# Nanobody Recognition of a Mobile Element Protein

The target was a mobile element protein from Pseudomonadota: MAETTLFVGIDVAKAKFDVALLTTEGKYHSKAFPNHPVGYRQFVAWLGRYEAREAHLCMEATGAYGRNLARYLSQQQLLVSVVNPAQIHAFGKTELTRAKTDKADARLIARYCRMHRPAAWVSPAEEIVALQALI

The starting nanobody, numbered sequentially rather than by an antibody scheme, was: QVQLQESGGGLVQPGGSLRLSCAASGSIESLNGVGWYRQDPGKGRELVALIQKLGTIWYAGSVKGRFTISRDNAKNTVYLEMSSLKPEDTAVYYCNANLNISDDNYLTFWGQGTQVTVSS

This is the structural model for those sequences.
């Protein structure tokens, strides 16, 4: 069985996104990247350093700020979930091991992903690239 | 040019089996990752299975235990073996592949789709 045992939480903001890689030992590796294409490439390279390129990646639905990142990751055939913030907040309130907060962080999102293994995100189908037909 | 060709769809009774294929051809160096999606009439596409470059596999909960994804890198082909089919599996099935065209130039392609109908 080739299911992943690695989970990454992604906390997306306007100018940056913070990530937390949750290892099988329960430890975290954290880093922040600029929220634009250079940062997307840096993030994927960073995942490679931890042999985590095929981890389950998870972020909150934060409007426009996360959409380009989610699309980029999905196009790389990485497993990406985009989850309703209310579900992340509810999970945080019910966790037995830490105080609740009003604001999710990347570690909380990673734990949510491990516990719930949410459905994969599918980019809204922009039509198939008609650019190939415009020769 | 590069093409993805799906095949193997058809009409089958509940409980039956089908094997879908997605073959990449043309000027490509390798398959990176491949997902099988399905689209119900009137709904958006759902990812049902993913096989990634290093062999990591993911299945949607609705198909886990019934569908098996695999790849044959020598043939640049990915398969979806579907068993214990149910009427709710009726959909057009698409493969979406990330392909290394040359020198780590990765592009994503969709196949044209193959109809799977599960009905008595």
């Amino acid at each position: 069985m080739a299911e992943t045992t690695l989970f990454v939480g992604i906390d997306v903001a306007k100018a940056k996104f913070d990530v937390a890689l949750l290892t099988t030992e329960g430890k975290y590796h954290s880093k922040a990247f600029p929220n634009h294409p250079v940062g997307y490439r840096q993030f994927v390279a960073w995942l490679g350093r931890y042999e985590a390129r095929e981890a389950h990646l998870c972020m909150e639905a934060t409007g426009a700020y996360g959409r380009n990142l989610a699309r980029y990751l999905s196009q790389q055939q990485l497993l990406v979930s985009v989850v309703n913030p209310a579900q992340i907040h509810a999970f945080g309130k019910t966790e037995l091991t830490r105080a609740k907060t009003d604001k999710a962080d990347a570690r909380l999102i990673a734990r949510y992903c491990r516990m719930h293994r949410p459905a994969a995100w599918v980019s809204p189908a922009e039509e198939i690239v008609a650019l190939q037909a415009l020769i | 040019q590069v093409q993805l060709q799906e095949s193997g769809g058809g009409l089958v009774q509940p409980g039956g089996s089908l094997r879908l294929s997605c073959a990449a051809s043309g000027s490509i160096e390798s398959l990176n990752g491949v997902g099988w999606y399905r689209q119900d009439p009137g709904k958006g596409r759902e990812l049902v299975a993913l096989i990634q470059k290093l062999g990591t596999i993911w299945y949607a909960g609705s198909v886990k235990g019934r569908f098996t994804i695999s790849r044959d890198n020598a043939k640049n082909t990915v398969y979806l073996e579907m068993s214990s089919l149910k009427p709710e599996d009726t959909a057009v099935y698409y493969c979406n592949a990330n392909l290394n065209i040359s020198d780590d130039n990765y592009l994503t392609f969709w196949g044209q789709g193959t109809q799977v109908t599960v009905s008595s």

All structures and effects on binding were computed, not measured.

## CDR2 and the target's loops

The first mutant combined p.Thr56Arg, p.Ile57Phe and p.Phe109His. In CDR2, Thr56 lay against target Thr4 and hydrogen-bonded to target Glu54, while Ile57 paired backbones with target Ala2. CDR3 Phe109 had no lasting contact. This binder was predicted to engage the target less tightly than the template, initially the starting nanobody. Arg56 formed a salt bridge with Glu54, but the Thr4 contact and backbone pairing disappeared, perhaps outweighing it.

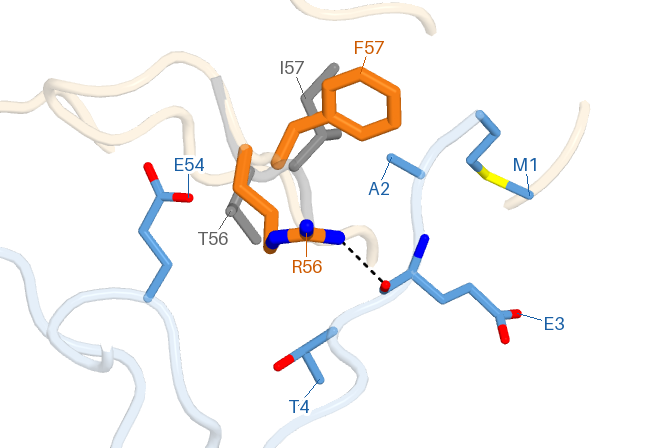
The p.Thr56Arg and p.Ile57Phe sites beside target Met1 to Thr4 and Glu54, with old side chains gray, new ones orange and target residues blue. Here and below, any dashes link polar atoms that lie close in one sampled model; the description keeps to bonds found in a majority of the models.

The mutation p.Trp58Tyr replaced a CDR2 ring resting on target Leu79, Ala119 and Ala120. It was predicted to benefit binding, and the mutant became the template. Tyr58 stayed against Leu79 and Ala120 and hydrogen-bonded to the latter's backbone. Tyrosine probably suited this patch by combining a nonpolar face with a hydroxyl able to reach exposed backbone.

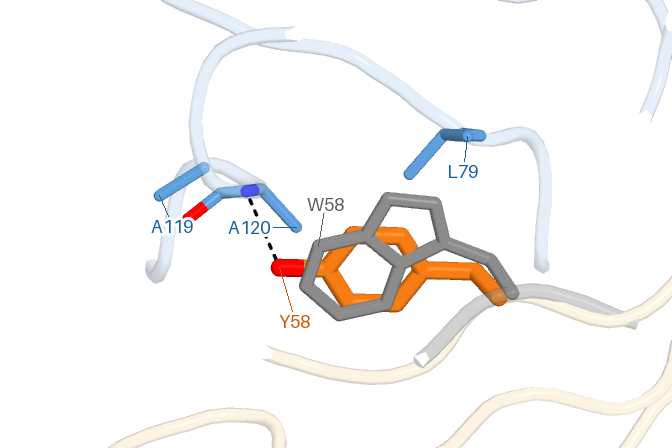
The p.Trp58Tyr site with target Leu79, Ala119 and Ala120.

## Around target Gln77 and Glu54

The next mutant carried p.Asn32Ile, p.Leu50Glu and p.Asn98Glu. CDR1 Asn32 grazed target Gln76, CDR2 Leu50 lay against target Gln77 and Leu79, and CDR3 Asn98 met target Gln77 and hydrogen-bonded to the Gln75 backbone. Predicted recognition was far poorer than the template's. No reliable binding arrangement emerged, possibly because burying carboxylates against this uncharged surface was costly.

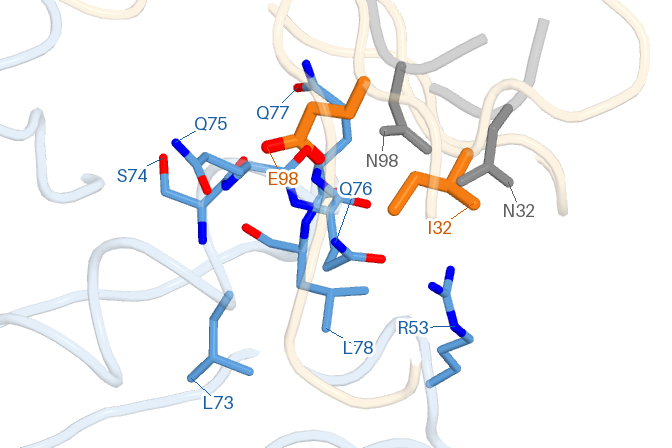
The p.Asn98Glu and p.Asn32Ile sites, overlaid on the earlier pose, near target Arg53 and Leu73 to Leu78.

In p.Leu54Arg, the altered CDR2 residue had held target Glu54 through packing and a backbone hydrogen bond. The mutant was expected to bind about as tightly as the template, which was retained. Arg54 preserved that hold and added a salt bridge to target Glu51, whose benefit may have been offset by the cost of shedding water.

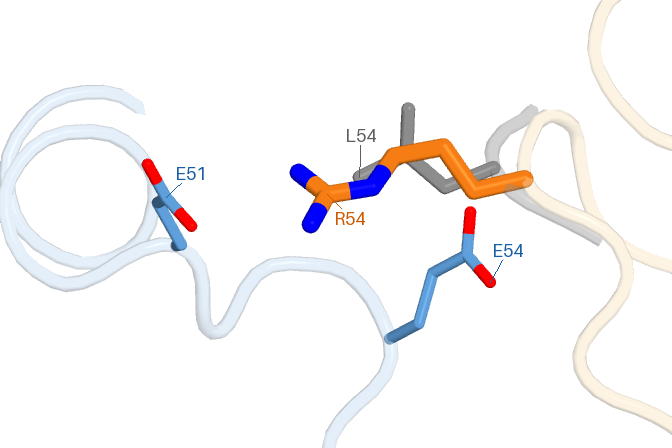
The p.Leu54Arg site with target Glu51 and Glu54.

The mutations p.Gly33Ser, p.Gly35Val and p.Leu54Gly changed that leucine and two CDR1 glycines that skimmed target Gln77. Together they were likely detrimental to predicted binding. Ser33 reached Gln77, but the binder shifted, Gly54 no longer packed against target Glu54, and binder Lys53 and Thr108 lost hydrogen bonds. Added bulk in CDR1 or greater flexibility in CDR2 could have been responsible.

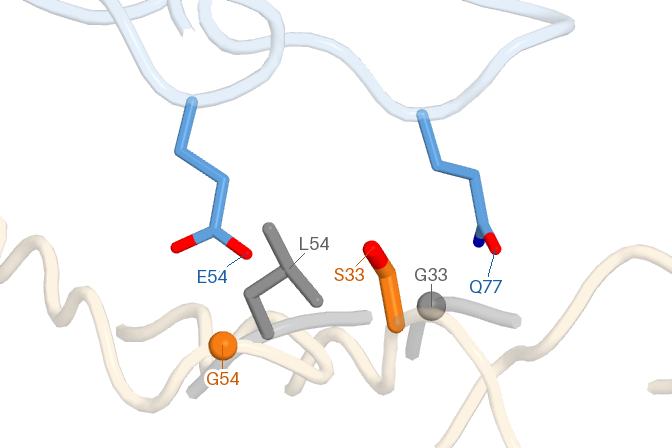
The p.Leu54Gly and p.Gly33Ser sites with target Glu54 and Gln77.

The mutation p.Gln52Tyr replaced a CDR2 side chain that touched target Glu54 and hydrogen-bonded to the target's Gln77 backbone. Modelled recognition roughly equalled that of the template, which stayed. Tyr52 additionally bonded to the backbone of target Leu79, and binder Asp104 paired with target Arg41. Binder Leu50 and Thr108 lost contacts, however, suggesting an even trade.

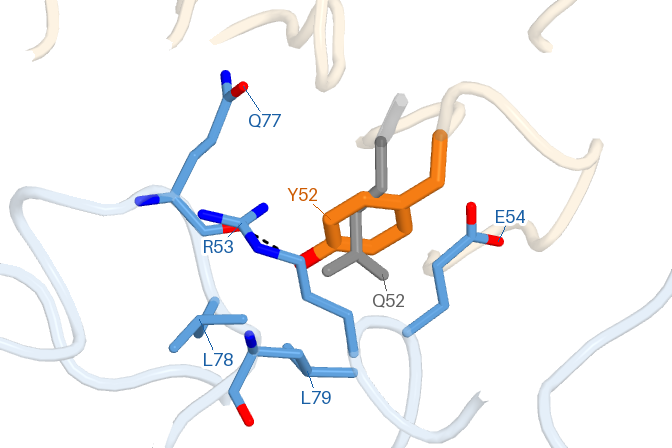
The p.Gln52Tyr site with target Arg53, Glu54 and Gln77 to Leu79.

The same glutamine changed in p.Gln52Arg, alongside p.Asn98Val at the asparagine touching target Gln75 and Gln77. This binder was predicted to engage more tightly and became the template. Arg52 hydrogen-bonded to the backbones of target Arg53 and Gln77, while Val98 rested on Gln77. The binder shifted, loosening Leu50 but letting its Asn32 and Gly33 bond to target Gln76 and Gln77. Arginine's reach toward backbone carbonyls may have helped, although neither mutation was tested alone.

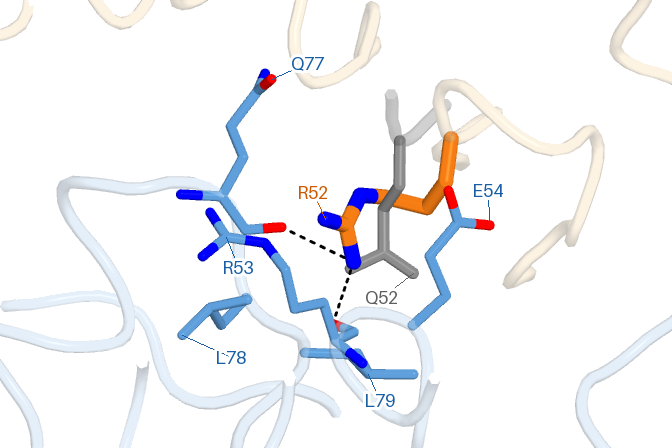
The p.Gln52Arg site with target Arg53, Glu54 and Gln77 to Leu79.

## Along the CDR2 face

The mutation p.Tyr58Lys removed the ring that covered target Leu79 and bonded to the Ala120 backbone. It was predicted to be severely detrimental relative to the template. No dependable pose was found. Unlike tryptophan or tyrosine, flexible, charged lysine presumably could not cover this nonpolar patch.

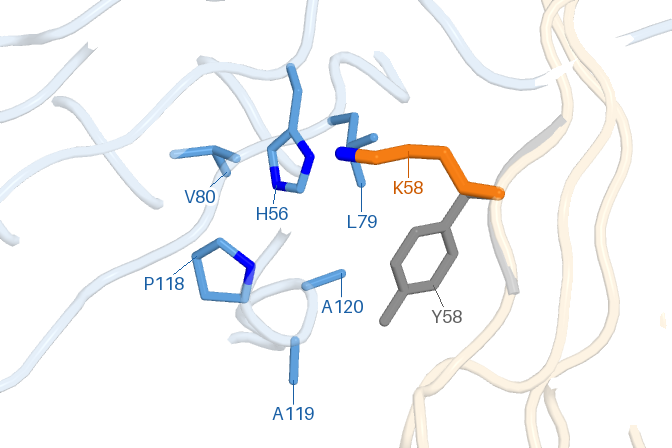
The p.Tyr58Lys site, overlaid on the earlier pose, near target His56, Leu79, Val80 and Pro118 to Ala120.

Another mutant combined p.Gly55Ile, p.Thr56Ile and p.Val98Leu. Binder Gly55 brushed the target's N-terminus and Glu54, Thr56 hydrogen-bonded to that glutamate, and Val98 touched target Gln77. Computed recognition fell far below the template's. The binder moved, Ile56 let go of Glu54, and binder Arg52 approached the like-charged target Arg53. Hydrogen bonds from binder Asn32, Gly33 and Lys53 also vanished. The CDR2 turn may have been unable to accommodate the branched, nonpolar side chains.

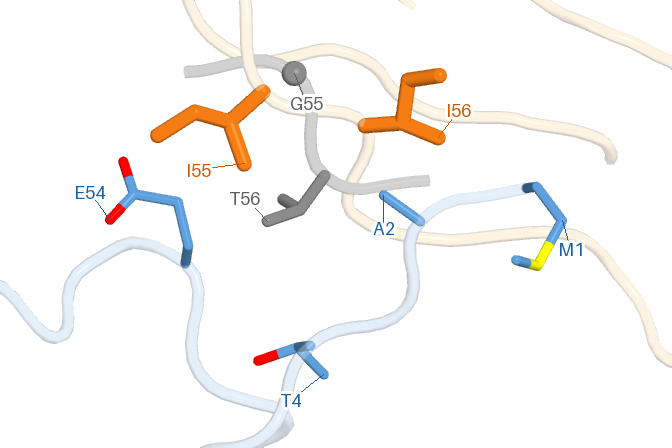
The p.Thr56Ile and p.Gly55Ile sites with target Met1, Ala2, Thr4 and Glu54.

The mutations p.Asn32Asp, p.Leu54Phe and p.Phe109Tyr affected, respectively, a hydrogen bond to the target's Gln76 backbone, the hold on target Glu54, and a position without persistent contact. The mutant was expected to bind much less tightly than the template. Phe54 kept leucine's contacts, but Asp32 disengaged and binder Gly33 lost its bond to target Gln77. Aspartate cannot donate to a backbone carbonyl as asparagine does, making it a plausible cause.

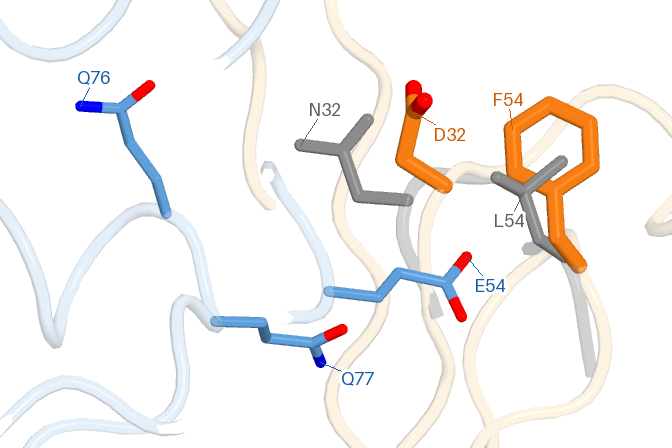
The p.Leu54Phe and p.Asn32Asp sites with target Glu54, Gln76 and Gln77.

## CDR3 at the target's helix, and the CDR2 flank

In p.Tyr106Phe, the original CDR3 ring lay on target Gln75 and Gln76 and hydrogen-bonded to Gln75. The mutation was predicted to be roughly neutral and was not adopted. Phe106 retained only the Gln76 contact, suggesting that the hydroxyl contributed little.

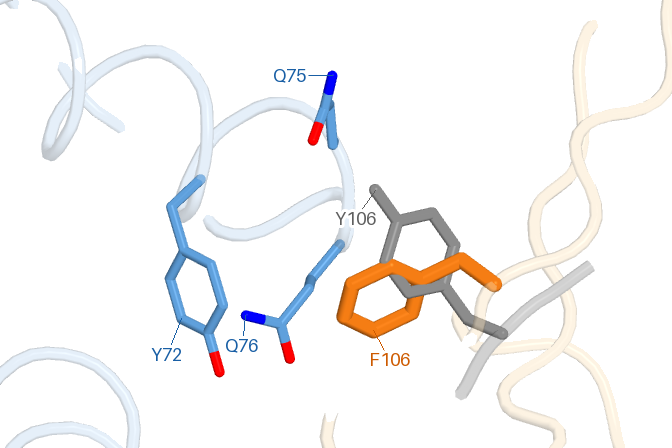
The p.Tyr106Phe site with target Tyr72, Gln75 and Gln76.

The pair p.Arg52Asn and p.Tyr106Arg replaced that ring and the arginine spanning the target's Arg53 and Gln77 backbones. Predicted recognition was much poorer than the template's. No credible complex was obtained. Asparagine may have been too short to bridge the gap, and Arg106 gave up aromatic packing, but their effects could not be separated.

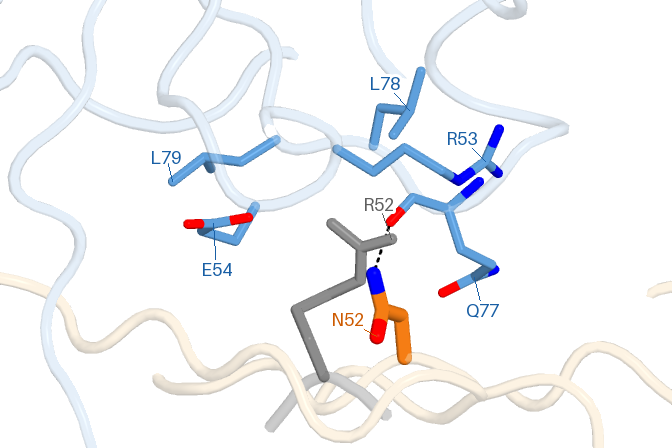
The p.Arg52Asn site with target Arg53, Glu54 and Gln77 to Leu79.

The next mutant joined p.Thr56Ser, p.Asn100Thr and p.Tyr106Phe. Binder Thr56 touched target Thr4 and Glu54, CDR3 Asn100 grazed target Arg53 and Gln76, and Tyr106 lay on the helix at Gln75. This binder was predicted to engage more tightly and became the template. Ser56 kept its bonds to Glu54, Thr100 stood clear, and Phe106 covered target Tyr72, Gln75 and Gln76. Binder Asp103 reached target Arg41 and Tyr72, and framework Arg45 met target Glu127, although binder Arg52 released Gln77. Since p.Tyr106Phe alone had been neutral, the gain probably required at least one accompanying mutation, perhaps through a better-seated CDR3.

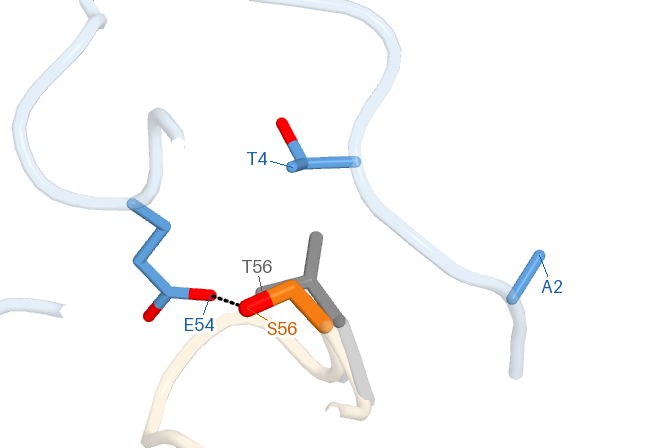
The p.Thr56Ser site with target Ala2, Thr4 and Glu54.

The mutation p.Thr108Asn altered a CDR3 residue that now only skimmed target Gln75. Its expected effect was about neutral, leaving the template unchanged. Asn108 merely brushed target Gln75 and Ala133, consistent with a peripheral position.

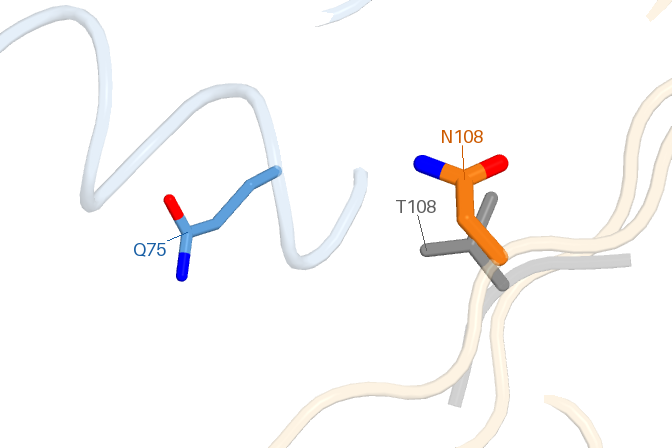
The p.Thr108Asn site with target Gln75.

The mutations p.Leu50Phe and p.Phe106Tyr changed a leucine faintly touching target Gln77 and the ring covering the target's helix. Modelled recognition was far poorer than the template's. The binder moved, carrying Tyr106 to target Glu95, Arg114 and Met115, while framework Tyr37, Arg45 and Leu47 lost their contacts. Because earlier templates tolerated Tyr106, crowding by Phe50 was the likelier cause.

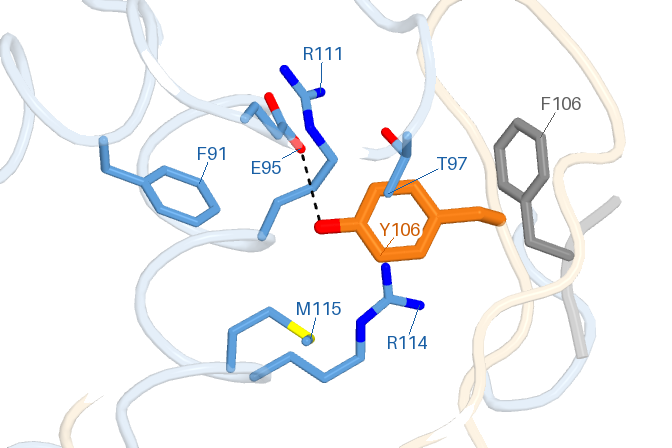
The p.Phe106Tyr site, with the old binder overlaid on the new pose, near target Phe91, Glu95, Thr97, Arg111, Arg114 and Met115.

The pair p.Ser56Thr and p.Leu99Arg changed the serine bonded to target Glu54 and a CDR3 leucine with no stable contact. The mutant was predicted to bind about as tightly as the template, which was kept. Thr56 regained target Thr4, Arg99 found no partner, and binder Arg45 left target Glu127. Either small hydroxyl side chain apparently served at position 56.

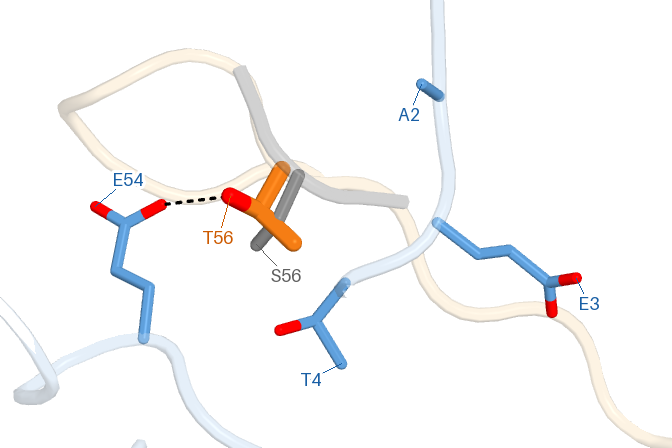
The p.Ser56Thr site with target Ala2 to Thr4 and Glu54.

## The whole interface

The best design carried p.Gln52Arg, p.Thr56Ser, p.Trp58Tyr, p.Asn98Val, p.Asn100Thr and p.Tyr106Phe, and was predicted to bind far better than the starting nanobody: QVQLQESGGGLVQPGGSLRLSCAASGSIESLNGVGWYRQDPGKGRELVALIRKLGSIYYAGSVKGRFTISRDNAKNTVYLEMSSLKPEDTAVYYCNAVLTISDDNFLTFWGQGTQVTVSS

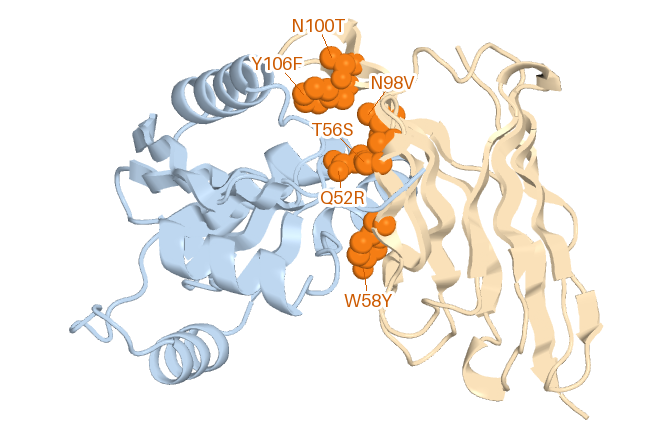
The final complex, with the target pale blue, the binder pale orange and side chains differing from the start as orange spheres.

The predictions favored an aromatic residue at binder position 58, preferably tyrosine, over target Leu79, Ala119 and Ala120. Around target Glu54, they favored a long hydrogen-bond donor at 52, serine or threonine at 56, and intact backbone bonds from CDR2. Along the target's Tyr72 to Gln77 stretch, they favored binder Asn32, Gly33, Val98 and a ring at 106. Framework Tyr37 and Leu47 covered target Val122 and Ala120, while binder Arg45, Lys64 and Asp104 paired with target Glu127, Glu3 and Arg41, respectively.

The clearest change to avoid was lysine at 58. Evidence from combined mutations also argued against charge or extra bulk at 50, acids at 32 and 98, a shortened side chain at 52, and large side chains at 55 and 56. An added salt bridge did not by itself improve predicted binding, so the predictions favored preserving backbone hydrogen bonds and aromatic packing first.